Interviewer: A phenylalanine sits among valines on the strands of this site. The target is a PilZ domain-containing protein from unclassified Candidatus Omnitrophota.

Target sequence: MIERRKNIRAKKNIPLKLADTAFDIITETVDISSSGVYCRVTRNLVPMSKIEVVLLIPGKDASSPTRKIRCKGVVVRTEPAIIKYADKAHYNIAIFFTDISKKDQKIAEDYVASGNLDPAEIQISQ

Starting nanobody: QVQLVESGGGLVQAGGSLRLSCAASGFTSDILAMAWYRQAPGKEREWVAAISISRPATRYADSVKGRFTISRDNAKNTVYLQMNSLKPEDTAVYYCNVISDRRRGNFEQYWGQGTQVTVSA

Structure prediction before any mutation:
Amino acid sequence: MIERRKNIRAKKNIPLKLADTAFDIITETVDISSSGVYCRVTRNLVPMSKIEVVLLIPGKDASSPTRKIRCKGVVVRTEPAIIKYADKAHYNIAIFFTDISKKDQKIAEDYVASGNLDPAEIQISQ
Amino acid sequence: QVQLVESGGGLVQAGGSLRLSCAASGFTSDILAMAWYRQAPGKEREWVAAISISRPATRYADSVKGRFTISRDNAKNTVYLQMNSLKPEDTAVYYCNVISDRRRGNFEQYWGQGTQVTVSA
Repeated sequence: MIERRKNIRAKKNIPLKLADTAFDIITETVDISSSGVYCRVTRNLVPMSKIEVVLLIPGKDASSPTRKIRCKGVVVRTEPAIIKYADKAHYNIAIFFTDISKKDQKIAEDYVASGNLDPAEIQISQ
Repeated sequence: QVQLVESGGGLVQAGGSLRLSCAASGFTSDILAMAWYRQAPGKEREWVAAISISRPATRYADSVKGRFTISRDNAKNTVYLQMNSLKPEDTAVYYCNVISDRRRGNFEQYWGQGTQVTVSA
């Protein structure tokens, strides 16, 4: 199946909260799939740390409610990110979902599938 | 095809040692982390130890900390679990686990077939 030009690129930057007993981090995903996310943060999260994850998945249209996904994840990669003129150190974080319900995983799958990500084209349909 | 092959299990007396190996082959994707889990009869599978690959960090379950050491072969995709001061409660099937990134956060999880460790009193 060949990708078509009418594909709408889903927003990759989904609101994301990462938490444990010591911190809450509010950020956005860099990439998202049904099994995990990449994001960028200003806290150096230790690899193999277990964390709580909340994602706010946009509704399909302006009248559809935002869907919330809450699950557990594990940090599987932490790498320093070089950000020009940044006032803080940044880290690229990969998080694998470990305890996610089938219902929530389906929400993520459907979102990713509906978006067909194409870096060369960005169109937003209302 | 992806394969995970555990070896090194067996029967050992309490206080003894075993070294488990997990050889990973057939991966075309980035391996991010490798781990050992174990499952005793009638119990749920529990995490034992893990190692991240690109910037190595190790973590251990409290029940094995100080007795078990996870390490990685410099040559590549093989991890070991050195198990010292073994106790009867360490008896379980030990499973290798791999988390890889196929593409930009599309993570995949793989399990080995397991190797039996039996610790007699």

How do they meet?

Designer: The binder's CDR3 lies across that phenylalanine, target F96, and reaches target D31 and Y38. CDR1 meets target V76 and R77, while CDR2 covers target P47 and M48. These structures are computed rather than measured, so every effect on binding is a prediction.

Interviewer: What does A33->L/S52->W/A57->V do in the binder?

Designer: It is predicted to impair binding severely. Binder A33 originally rests on target V76, and the other two on target P47. Larger side chains may crowd this patch, but the variant has no reliable placement to confirm that.

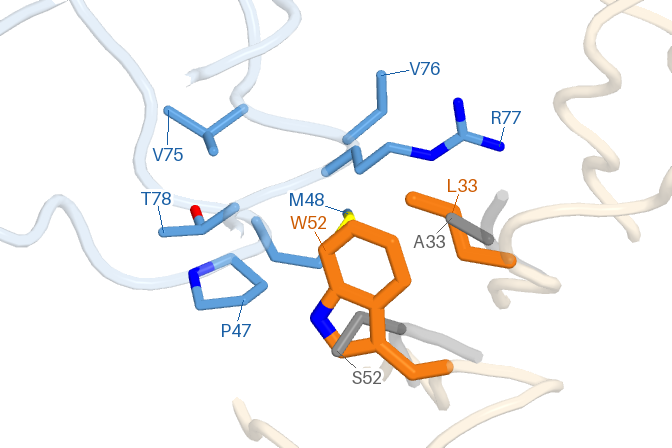
Binder S52->W/A33->L near target P47, M48 and V76, with old side chains gray, new ones orange and target residues blue. These views use one predicted model apiece and draw its polar contacts as dashes; only those that persist from model to model count as bonds in the text.

Interviewer: Again from the start, what about G105->Y/F107->S?

Designer: Predicted binding is greatly reduced, with no convincing complex. Binder G105 makes a backbone hydrogen bond to target S33, and binder F107 nestles between target S35 to Y38 and A94 to F96. Serine probably leaves that space empty, though tyrosine may also clash.

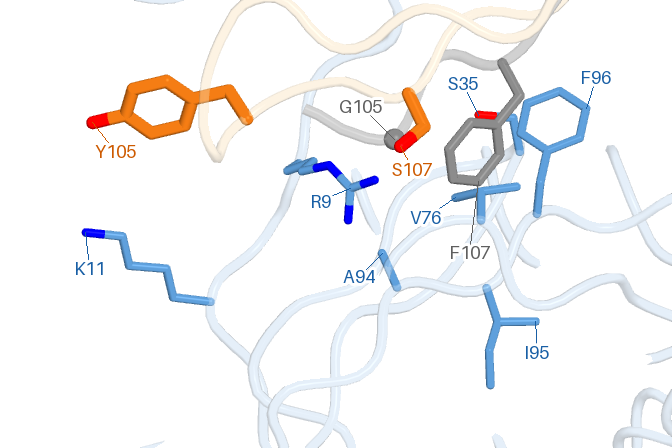
Binder G105->Y/F107->S near target R9, S35 and F96.

Interviewer: And A57->V/N106->I?

Designer: This variant is more likely to bind, by the model, and becomes the best design so far. Binder V57 reaches target V46 as well as P47. Binder N106 only grazes target S33 and S35, whereas isoleucine lies against target N7, I8 and R9. Either gain in packing could help.

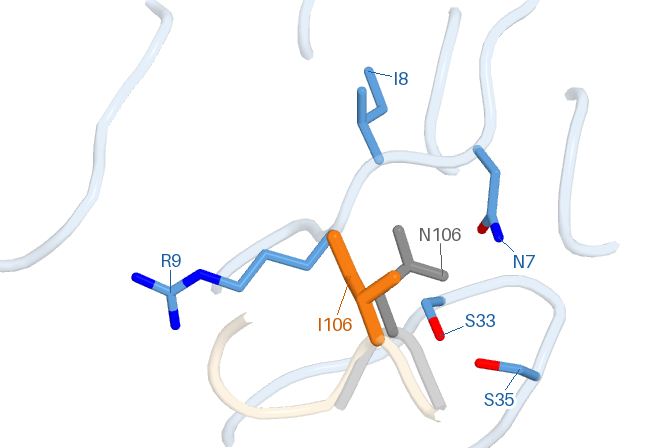
Binder N106->I near target N7, I8 and R9.

Interviewer: Building on that, how does R55->E/I106->Y/F107->L fare?

Designer: It is predicted to diminish binding sharply. Binder R55 hardly meets the target here, but I106 and F107 are both well packed. Reshaping them may spoil the fit, although the new arrangement is uncertain.

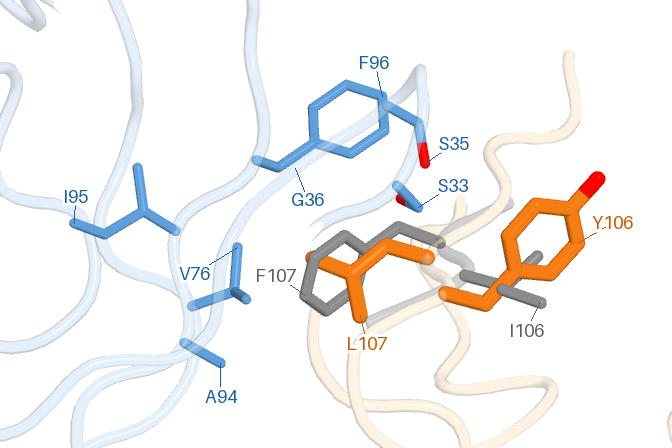
Binder I106->Y/F107->L near target S35, A94 and F96.

Interviewer: What happens with S52->G/R104->G?

Designer: Predicted binding is much reduced, and no clear pose emerges. Glycines remove the side chains through which binder S52 touches target P47 and binder R104 forms a salt bridge with target D31. They may also loosen the loops.

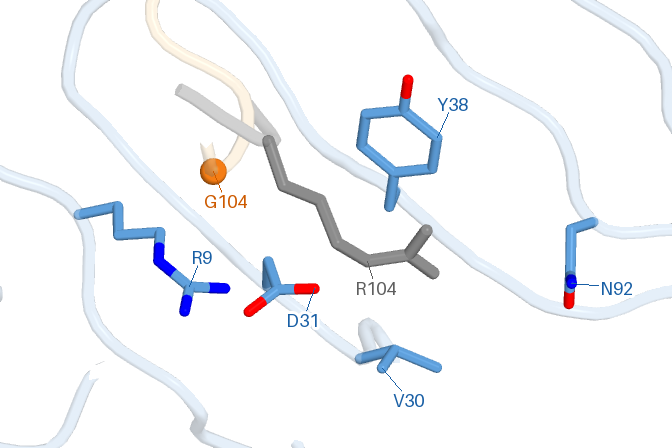
Binder R104->G near target D31 and Y38, with the variant laid onto the earlier pose.

Interviewer: And G105->H alone?

Designer: It is predicted to impair binding. Histidine keeps the backbone bond to target S33, hydrogen-bonds to target D31 and touches target Y38. However, binder R104 loses its salt bridge, and binder D101 its hydrogen bond to that tyrosine. The new contacts seem to displace more useful ones.

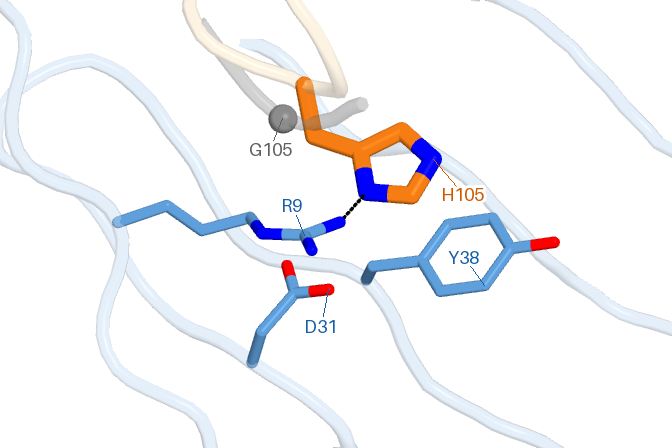
Binder G105->H near target R9, D31 and Y38.

Interviewer: What about I51->W/Q109->T?

Designer: That variant is far less likely to bind, by the model. Binder I51 only brushes target M48, while binder Q109 leans on target F96. Tryptophan might distort CDR2, or threonine fall short, but there is no dependable structure to tell.

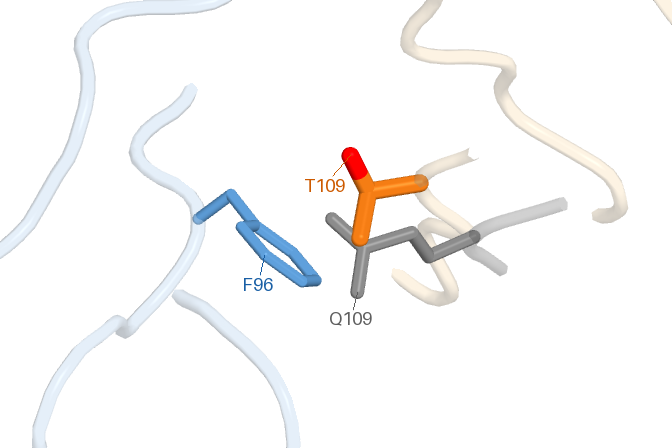
Binder Q109->T beside target F96.

Interviewer: How about I51->L/R104->V/G105->Y?

Designer: It is predicted to diminish binding greatly, leaving the placement unresolved. Valine cannot reproduce binder R104's salt bridge to target D31, and tyrosine may crowd the same area. The leucine's share is unclear.

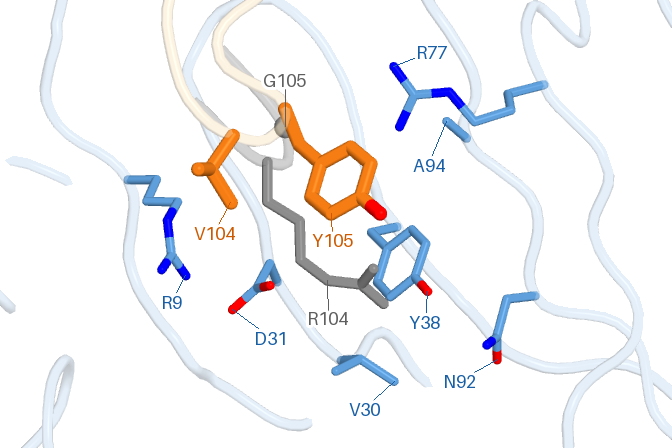
Binder R104->V/G105->Y near target R9, D31 and Y38.

Interviewer: And G105->A/Q109->E?

Designer: Predicted binding is improved, and both replacements carry forward. Binder A105 keeps the backbone bond to target S33, adds one to S35, and fits against target D31, V37 and Y38. Binder E109 touches target F96 as glutamine does. A methyl group may suit a space too tight for rings, though its effect is not isolated.

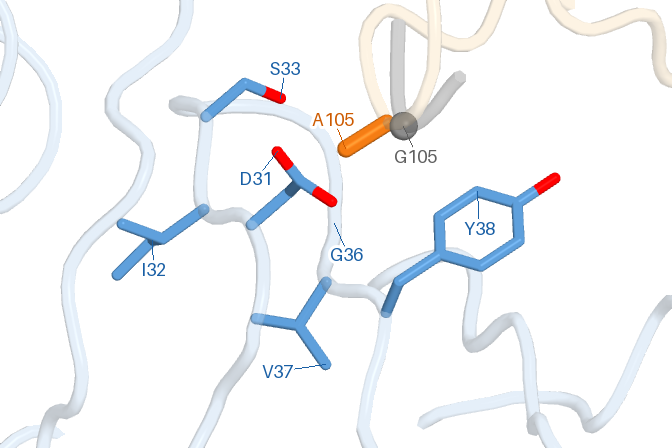
Binder G105->A near target D31, S33, V37 and Y38.

Interviewer: What comes of A33->G/S54->T/R103->Y?

Designer: It is predicted to boost binding, so all three stay. Binder R103 puts a positive charge near target R9, whereas tyrosine packs against that arginine and hydrogen-bonds to it, plausibly relieving repulsion. Binder G33 largely gives up contact with target M48 and V76, and binder T54 remains peripheral. No single replacement can take the credit.

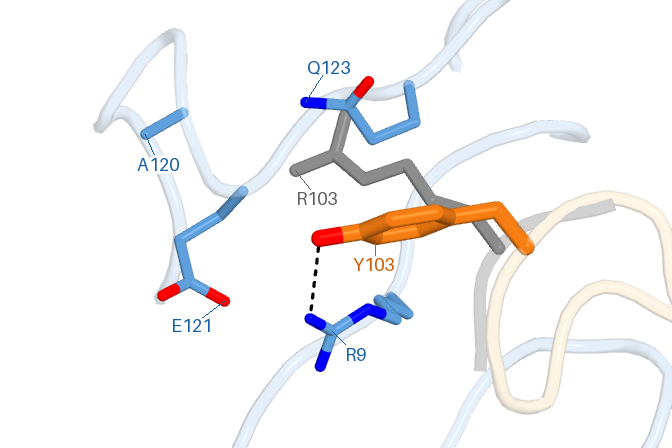
Binder R103->Y near target R9 and E121.

Interviewer: What about I99->L/F107->L?

Designer: Predicted binding is sharply reduced, with no trustworthy pose. Binder I99 and F107 both rest on target V76 and F96. Leucine is also hydrophobic, which suggests that shape matters at one or both positions.

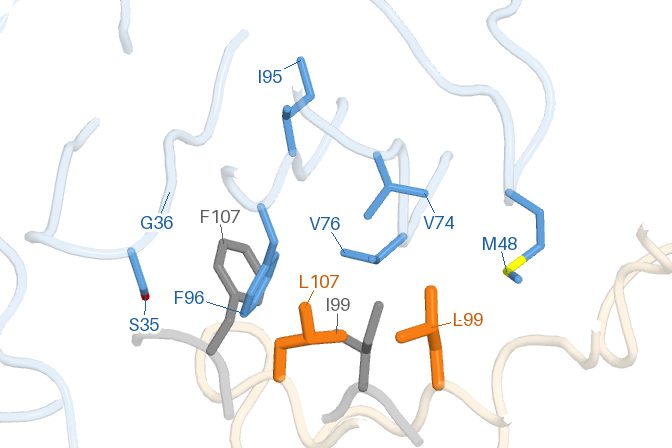
Binder I99->L/F107->L near target V74, V76 and F96.

Interviewer: And D101->E?

Designer: It is predicted to improve binding and joins the best design so far. Aspartate hydrogen-bonds to target Y38, while the longer glutamate forms a salt bridge with target R77. That apparently outweighs losing binder D30's bridge to the same arginine and some packing by binder Y103 and R104.

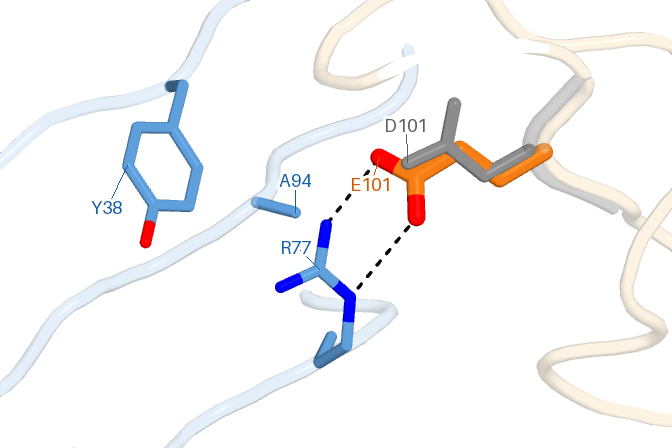
Binder D101->E near target Y38 and R77.

Interviewer: What does S52->L do?

Designer: It is predicted to impair binding greatly. Serine just skims target P47 and M48, and leucine presses on both. Meanwhile, binder R55 loses contact with target P47, and binder A105 with target V37, so the bulk may shift the wider interface.

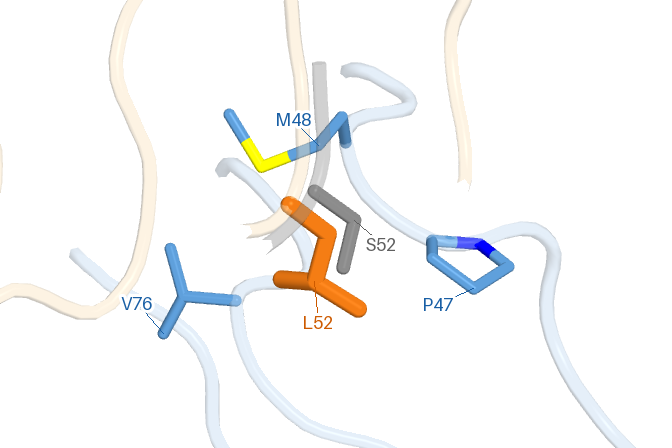
Binder S52->L near target P47 and M48.

Interviewer: How does Y103->Q/F107->P fare?

Designer: It is much less likely to bind, by the model, and cannot be placed reliably. Binder Y103 by now scarcely reaches target R9, so suspicion falls on proline. It removes binder F107's aromatic ring and may disrupt the backbone bond to target S35.

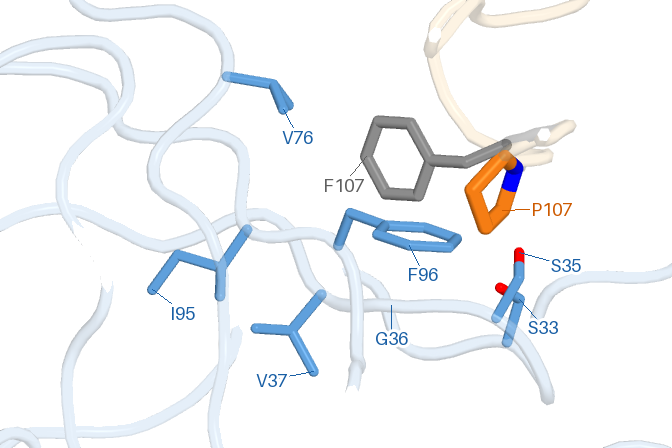
Binder F107->P near target S35 and F96, with the variant laid onto the earlier pose.

Interviewer: And I99->T/R102->I?

Designer: Predicted binding is greatly reduced. At binder position 99, the smaller, polar threonine keeps target V76 and F96 but loses V74, and probably suits this hydrophobic patch poorly. Binder position 102 only grazes target N7 either way. Binder R59 also loses its hydrogen bond to target M48's backbone.

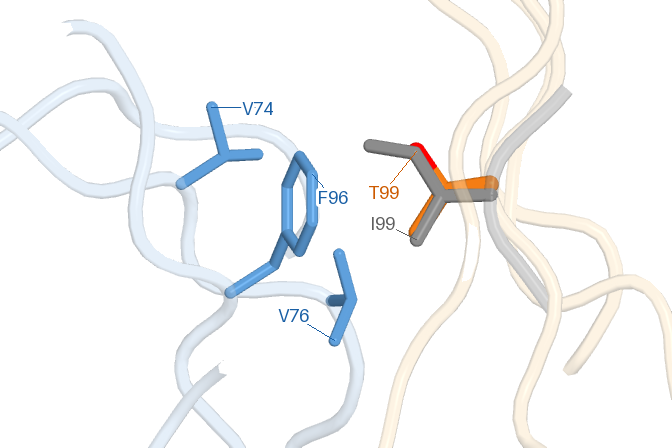
Binder I99->T near target V74, V76 and F96.

Interviewer: What about R59->A/E101->D?

Designer: It is predicted to diminish binding strongly. Binder R59 spans target V46, M48 and S49 and bonds to the backbone there, while alanine retains only V46. Binder D101 still pairs with target R77, but binder R55 loses its hold on target P47 and T78. Both replacements may cost something, since the earlier comparison favors glutamate.

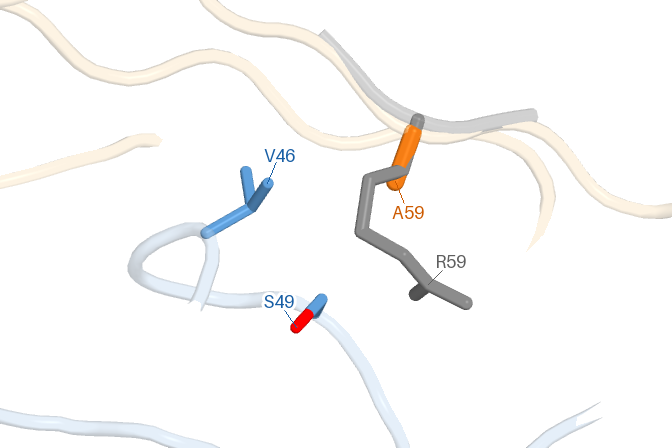
Binder R59->A near target V46 and S49, with the old binder laid onto the new pose.

Interviewer: Which design is best overall?

Designer: The one carrying A33->G/S54->T/A57->V/D101->E/R103->Y/G105->A/N106->I/Q109->E, which is far more likely to bind than the start, by the model.

Its sequence: QVQLVESGGGLVQAGGSLRLSCAASGFTSDILGMAWYRQAPGKEREWVAAISITRPVTRYADSVKGRFTISRDNAKNTVYLQMNSLKPEDTAVYYCNVISERYRAIFEEYWGQGTQVTVSA

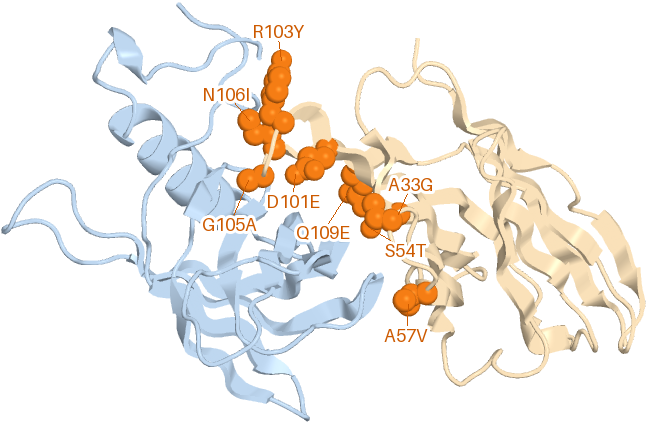
The final complex, with the target pale blue, the binder pale orange and side chains that differ from the start as orange spheres.

Interviewer: What does this target want from a binder?

Designer: The predictions favor a hydrophobic center, with the binder's aromatic F107 and branched I99 over target V76 and F96, and binder I106 along target N7 to R9. Around it they favor complementary charges: binder E101 for target R77, and binder R104 for target D31. Binder V57 and the long R59 cover target V46 to S49, and a neutral residue at binder position 103 may suit target R9.

They also favor small side chains at two tight spots on the binder, serine at 52 and alanine at 105. They disfavor bulk there, even when it adds contacts, and every variant that replaces binder R59, I99, R104 or F107, although those four change only alongside other replacements.